Scientist: The target is a YlxR family protein from Armatimonadota: MTNKGTGNGEAGTGEESPPFVPRSSPPIPPRPAKRTPIRTCVACRTPGGKRGLIRVVRLPDATGVVLDPTGKRSGRGAYVCATVECVNNARKRKAFERSLKVAVTDDVFFALQNAVAEKAENEKGATTMS

The starting antibody Fv, numbered sequentially along each chain, is: VH: QVQLQESGPGLVKPSQTLSLTCSFSGFSLDDRHLVVGWIRQPSGKGLEWLAHIRSKDKKEYNPSLKSRLTISKDTSKNQVSLKITSVTAADTAVYFCARIFHRASLASSWGQGTLVTVSS VL: DIQMTQSTSSLSASVGDRVTITCRASQSVSYNVNWYQQKPGKAVKLLIYWASNLLSGVPSRFSGSGSGTDYTLTISSLQQEDFATYFCQQGRSLPWTFGQGTKLEIK

Predicted structure:
Amino acid sequence: MTNKGTGNGEAGTGEESPPFVPRSSPPIPPRPAKRTPIRTCVACRTPGGKRGLIRVVRLPDATGVVLDPTGKRSGRGAYVCATVECVNNARKRKAFERSLKVAVTDDVFFALQNAVAEKAENEKGATTMS
Amino acid sequence: QVQLQESGPGLVKPSQTLSLTCSFSGFSLDDRHLVVGWIRQPSGKGLEWLAHIRSKDKKEYNPSLKSRLTISKDTSKNQVSLKITSVTAADTAVYFCARIFHRASLASSWGQGTLVTVSS
Amino acid sequence: DIQMTQSTSSLSASVGDRVTITCRASQSVSYNVNWYQQKPGKAVKLLIYWASNLLSGVPSRFSGSGSGTDYTLTISSLQQEDFATYFCQQGRSLPWTFGQGTKLEIK
């Protein structure tokens, strides 16, 4: 769909009705829809996460795993809710290790909990200033 | 491999300024999640968090000591320094530096500690 | 400030014993409790973070549990190398505070 009303370079998902577009006349062949993938938390499996998702990515050379706060790093990714509970459960159940098929260091979990706490503090500031 | 090492004066006279330096390797202060901080332990007593310094020079001090503490960093040398002014015998302690995840609220790696004695 | 109390300052035990060290916060810390081990002449080591997460490389005989204000560190079968001082630490709010420590000694 549109970005927050600032649609930039998105061919609008075509909500205006052109007269000849095959979209309405013949069924479009079942080409896979160009859907944005819905990411799920590796710990609780909630689509989209309970407070959004934090991405962890396996480096392309399979030498390690890092946080990817911007979502821009290349490589196989896995996602966890931005909650203490889900990060703890992901660690206990080795959910990232199973998903990414590489060892995950304690530093990654420290960084995840740091990011969860940072998000909670930012939300508190926004709430009190509303 | 993460390593931290404290360097300090050993002996300081009352009313003087105590200066400590932490030299570290195996991580960078450019990472916004990683900080270096100071924790001390008076003889036979518990541990007391003193201060830590974050990326972009955000500083956090123990409020009970804040008026006497100054923490600073030299990113190019991988060093963090702590000064404590107007020392007394109560400042006699082993001083540790540590790698800290500030918002995760834990000290993941510690130095060996350096003893500082405040004595006339 | 949140105060952390380790009611036992010294505990004597034998190799093979099950040992429990307790820590109480003056207000709820919502699992924001870490456990550290200190041996003379050695760097302090993080053992358990956020109440129950065992750090990689720490023997499985160590475990942590608790909620609210009450937290425990358990060593299920004490080994010679476990004689040390153990500290709890709250990270719920600054200033971060530690318990006074529990020294575990050979009986």

All structures and outcomes here come from computed predictions, not from measurements.

What is the predicted consequence of VL Leu55→Trp for target engagement?

Colleague: This CDR-L2 leucine rests against target Asp106 and Phe110. The mutant probably engages far more weakly than the starting design, our first reference. It cannot be placed reliably on the target, so its contacts are unknown, but the indole may be too bulky.

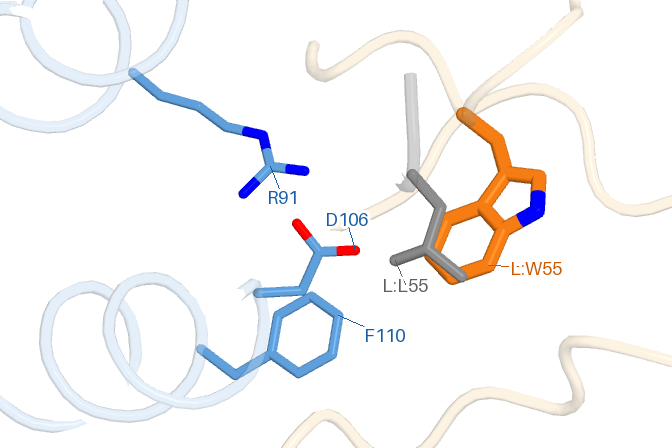
VL Leu55→Trp, with the old side chain gray, the new one orange, and target Arg91, Asp106 and Phe110 blue. Dashes in these pictures mark polar contacts in a single prediction; a bond that most other predictions lack is treated as absent in the text.

Scientist: Does binding survive VH Ala104→His intact?

Colleague: This CDR-H3 alanine touches target Gln113 and Asn114, with a backbone hydrogen bond to the latter. Predicted binding weakens sharply. No dependable pose emerges; perhaps a rigid ring fits poorly so close to the target helix.

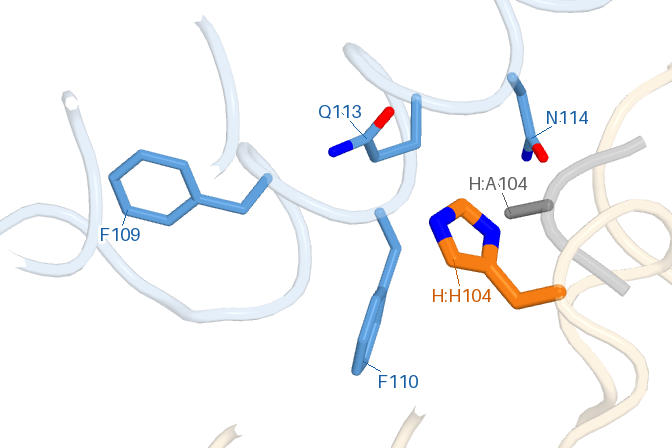
VH Ala104→His beside target Phe109, Phe110, Gln113 and Asn114.

Scientist: Is VH Ala104→Tyr a stronger or weaker binder than the reference?

Colleague: It replaces the same alanine against target Gln113 and Asn114, and is predicted to be weaker. The pose is again uncertain, and another flat ring may meet the same difficulty.

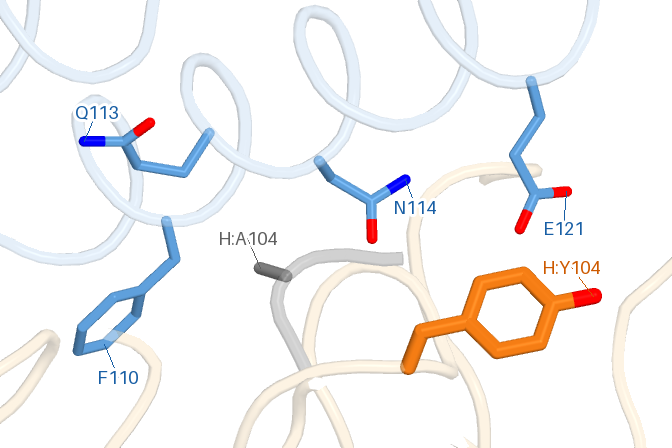
VH Ala104→Tyr laid onto the reference pose, with target Phe110, Gln113 and Asn114.

Scientist: What should VH Arg103→Asn do to engagement?

Colleague: This CDR-H3 arginine lies along target Asn114, Ala117 and Glu118, makes a backbone hydrogen bond to Asn114 and forms a salt bridge with Glu121. Engagement is predicted to weaken. Without a trustworthy pose, I can only suggest that asparagine is too short to cover that stretch of helix.

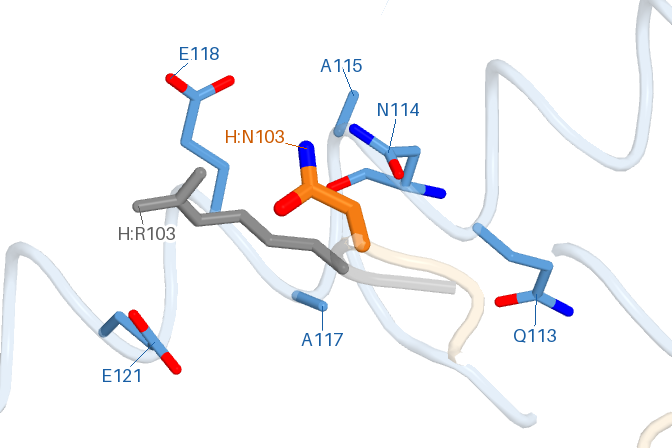
VH Arg103→Asn laid onto the reference pose, with target Asn114, Ala117, Glu118 and Glu121.

Scientist: Does binding hold up with VH Phe101→Ser?

Colleague: This CDR-H3 ring sits against target Phe110, Ala111 and Asn114. Modelled binding falls steeply. The mutant's placement is unresolved, but a small polar serine would probably leave much of that nonpolar surface uncovered.

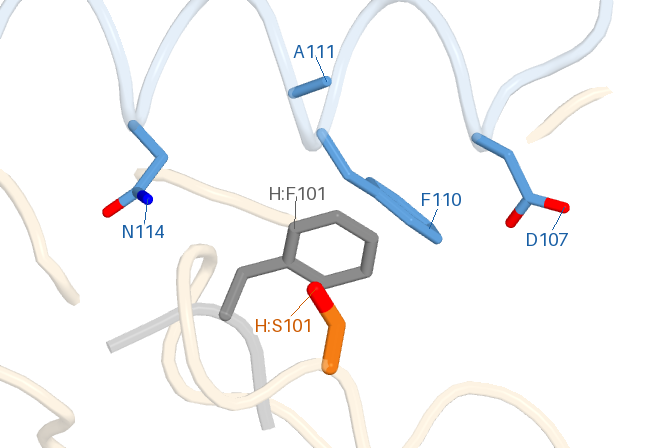
VH Phe101→Ser with target Asp107, Phe110, Ala111 and Asn114.

Scientist: Which describes VH Val35→Ala/Ser105→Gly, stronger or weaker?

Colleague: Neither Val35 in CDR-H1 nor Ser105 in CDR-H3 touches the target consistently. The mutant is predicted to be far stronger and becomes the reference. The new residues make no lasting target contacts either, so direct contacts don't explain it. Smaller side chains might let CDR-H3 settle better, but neither substitution can be credited alone.

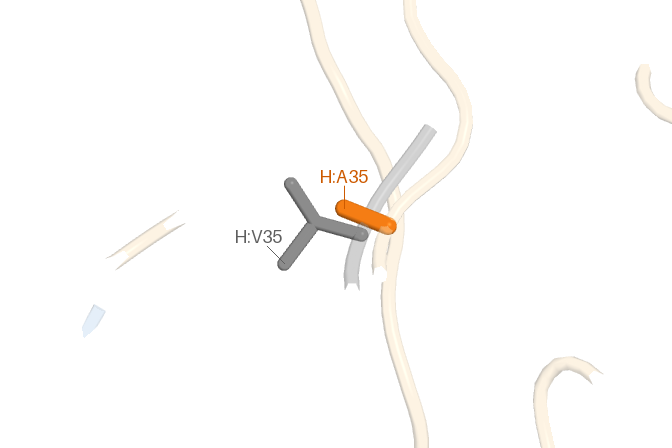
VH Val35→Ala, with no target residue near enough to draw.

Scientist: What do you predict for VH Phe101→Val?

Colleague: In this reference, the ring meets target Asp107, Phe110, Ala111 and Asn114. Weaker engagement is expected. Valine reaches only Phe110. Although VL Tyr49 gains target Phe109, VH His33 loses target Ala111 and VH Ala104 loses its packing against target Gln113 and Asn114. The ring may therefore support neighbouring contacts too.

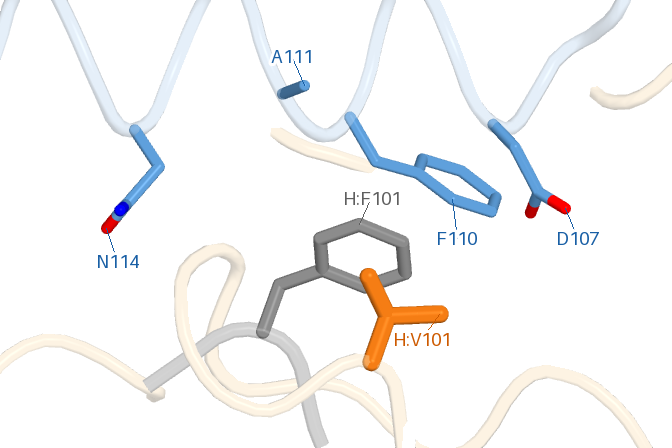
VH Phe101→Val with target Asp107, Phe110, Ala111 and Asn114.

Scientist: Does binding survive VH Lys58→Leu intact?

Colleague: This CDR-H2 lysine has no regular target partner. Predicted binding is about the same, and the reference stays. Leucine finds no partner either. A like-charge approach between VL Arg92 and target Lys124 disappears, with no evident benefit.

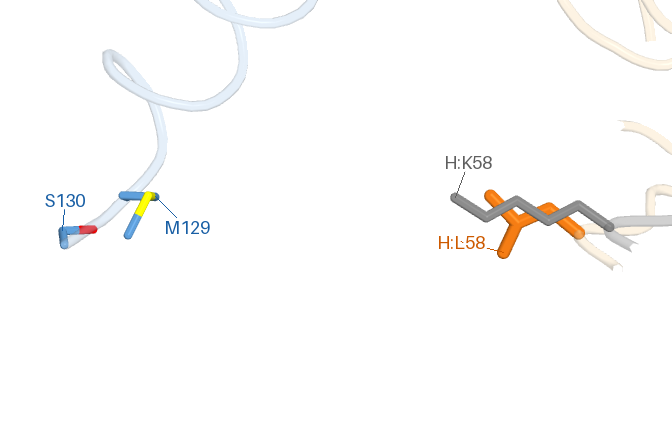
VH Lys58→Leu with target Met129 and Ser130.

Scientist: Is VH Glu60→Asp stronger or weaker?

Colleague: This glutamate, also in CDR-H2, makes no persistent target contact. The mutant is computed to bind about equally and is not carried forward. Aspartate keeps the charge and also stays out of contact, so the shortening probably matters little.

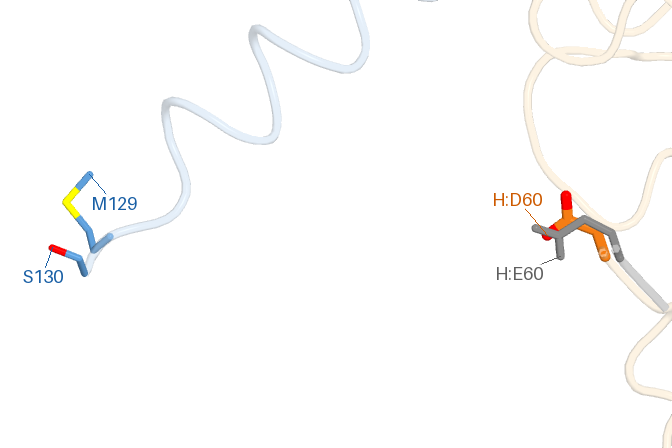
VH Glu60→Asp with target Met129 and Ser130.

Scientist: How should VH Phe101→Leu affect engagement?

Colleague: The ring again spans target Asp107, Phe110, Ala111 and Asn114. Predicted engagement is far weaker. Leucine retains only Phe110. VH His33 loses target Ala111 but gains a hydrogen bond to Asn114, while VL Tyr31 and Trp50 gain contacts with target Val84 and Asn88, respectively. Hydrophobicity alone apparently cannot replace the ring's broad face.

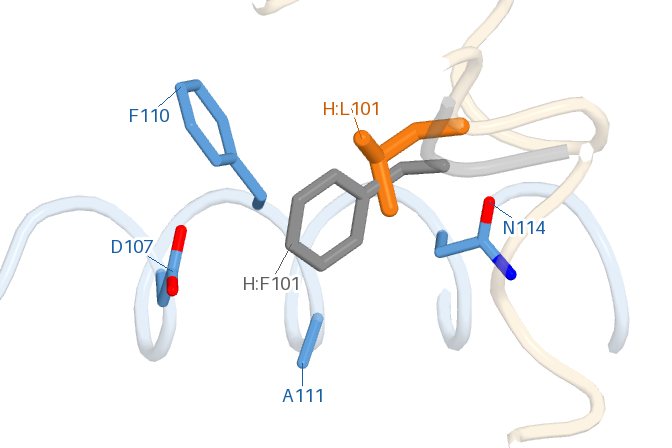
VH Phe101→Leu with target Asp107, Phe110, Ala111 and Asn114.

Scientist: Is binding preserved with VL Leu55→Tyr?

Colleague: The leucine touches target Asp106 and Phe110. Binding is predicted to weaken. Tyrosine keeps both contacts, VL Tyr49 gains a hydrogen bond to target Asp106, and VL Tyr31 reaches target Val84. However, VH Phe101 loses target Ala111. As with tryptophan, extra bulk may disturb the fit.

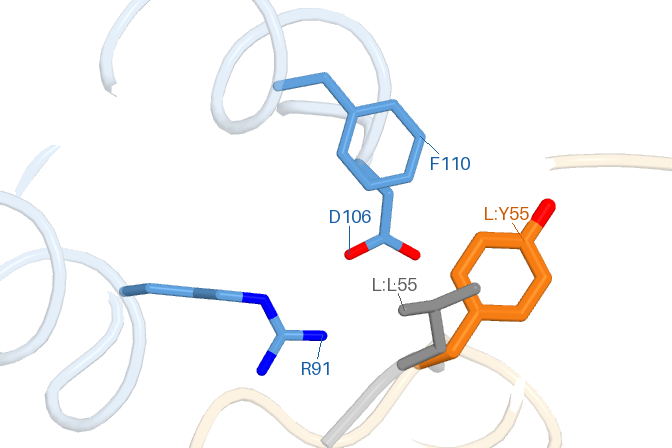
VL Leu55→Tyr with target Arg91, Asp106 and Phe110.

Scientist: Does VL Tyr31→Asn make a stronger binder or a weaker one?

Colleague: In the reference, this CDR-L1 tyrosine has no stable target contact. The prediction is stronger, and this mutant becomes the reference. Asparagine has no such contact either, but VH His33 gains a hydrogen bond to target Asn114. The effect seems indirect, and its route is unclear.

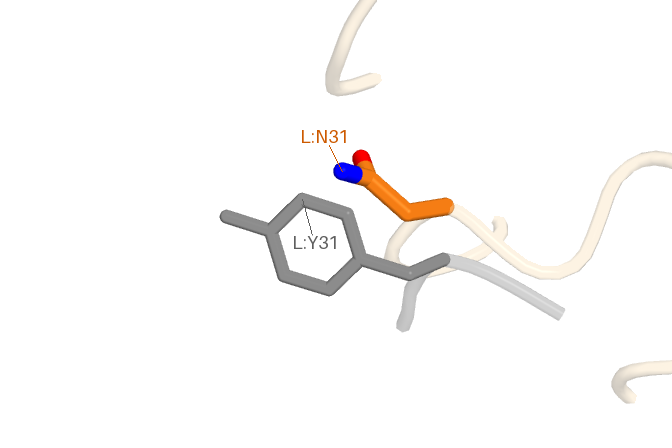
VL Tyr31→Asn, with no target residue near enough to draw.

Scientist: What consequence do you expect from VH Ala104→Ile?

Colleague: The alanine still touches target Gln113 and Asn114. Stronger engagement is predicted, making this the reference. Isoleucine keeps the Gln113 contact and the backbone bond to Asn114, though not the packing against Asn114. VL Trp50 gains target Gln113, while VL Leu46 loses target Phe110. A branched aliphatic side chain may fit where rings do not, although histidine and tyrosine were judged in the starting design.

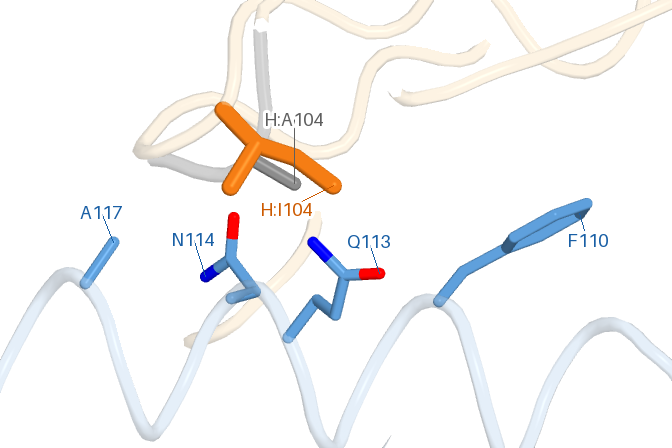
VH Ala104→Ile with target Phe110, Gln113, Asn114 and Ala117.

Scientist: Does binding survive VH Arg103→Gln intact?

Colleague: The arginine now contacts target Asn114 and Glu118, without the Glu121 salt bridge. Predicted binding is essentially intact, and the reference stays. Glutamine keeps both contacts and the backbone bond to Asn114, and adds target Ala117. Given the shorter asparagine's result in the starting design, reach may matter more than charge.

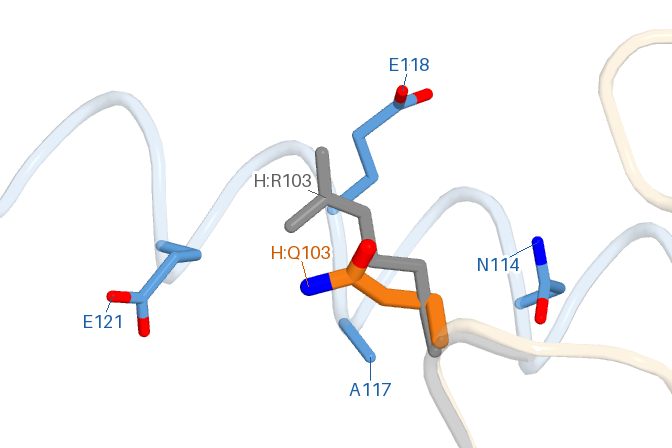
VH Arg103→Gln with target Asn114, Ala117, Glu118 and Glu121.

Scientist: Is VH Phe101→Leu/Arg103→Gly stronger or weaker?

Colleague: The phenylalanine covers target Phe110, Ala111 and Asn114, and the arginine Asn114 and Glu118. The mutant is predicted to be far weaker. Leucine loses Ala111, and glycine keeps only the backbone bond to Asn114. Among other shifts, VH His102 loses its backbone bond to target Asn114 while VH His33 gains one. Lost packing is a plausible cause. Leucine alone is already costly in an earlier reference, so glycine's share is unknown.

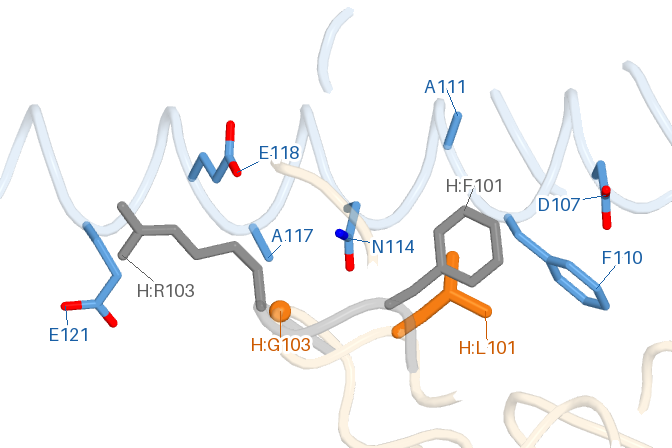
VH Phe101→Leu/Arg103→Gly with target Phe110, Ala111, Asn114 and Glu118.

Scientist: What is the prediction for VH Arg99→Lys?

Colleague: This CDR-H3 arginine forms a salt bridge with target Asp107. No real change in engagement is expected, and the reference stays. Lysine keeps the bridge, suggesting that either positive side chain serves.

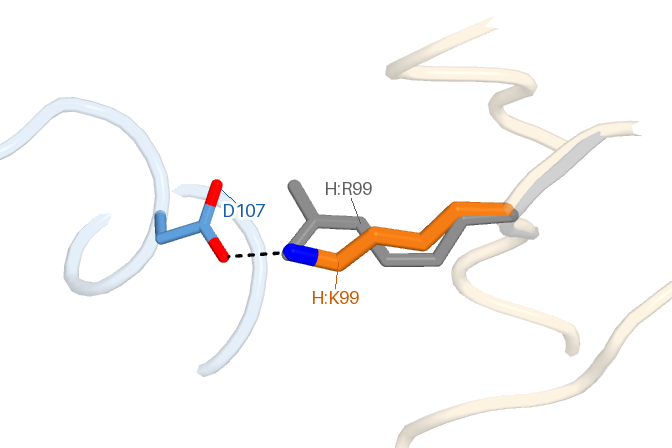
VH Arg99→Lys with target Asp107.

Scientist: Which design ranks best overall?

Colleague: The one carrying VH Val35→Ala/Ala104→Ile/Ser105→Gly and VL Tyr31→Asn. It has a confidently modelled interface and is predicted to bind far better than the start. Its sequence is: VH: QVQLQESGPGLVKPSQTLSLTCSFSGFSLDDRHLAVGWIRQPSGKGLEWLAHIRSKDKKEYNPSLKSRLTISKDTSKNQVSLKITSVTAADTAVYFCARIFHRIGLASSWGQGTLVTVSS VL: DIQMTQSTSSLSASVGDRVTITCRASQSVSNNVNWYQQKPGKAVKLLIYWASNLLSGVPSRFSGSGSGTDYTLTISSLQQEDFATYFCQQGRSLPWTFGQGTKLEIK

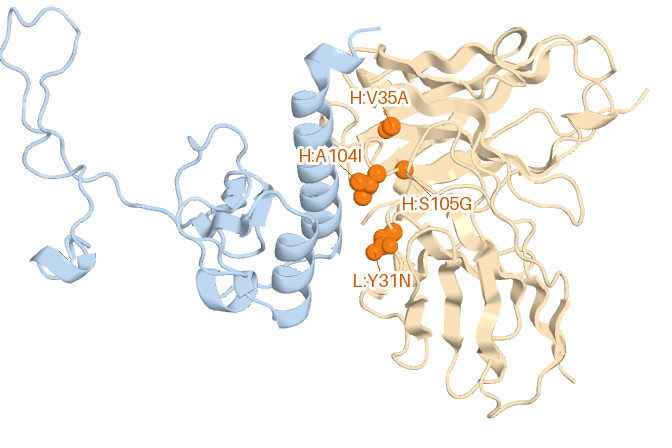
The whole final complex, with the target pale blue, the binder pale orange and side chains that differ from the start as orange spheres.

Scientist: So what does this target want from a binder?

Colleague: The predictions favor a CDR-H3 fitted closely to the target helix bearing Phe110 and Asn114, with backbone hydrogen bonds from VH 102–104 to Asn114. They favor phenylalanine at VH 101, isoleucine at VH 104 and a long side chain, arginine or glutamine, at VH 103. Arginine or lysine at VH 99 pairs with target Asp107. Leucine suits VL 55 against target Phe110, while neighbouring VL residues hydrogen-bond to target Asp106, Arg91 and Asn88.

Away from direct contact, they favor alanine at VH 35 together with glycine at VH 105, and asparagine at VL 31. They argue against shrinking VH Phe101, shortening VH 103 to asparagine, or placing aromatic rings at VH 104 or VL 55.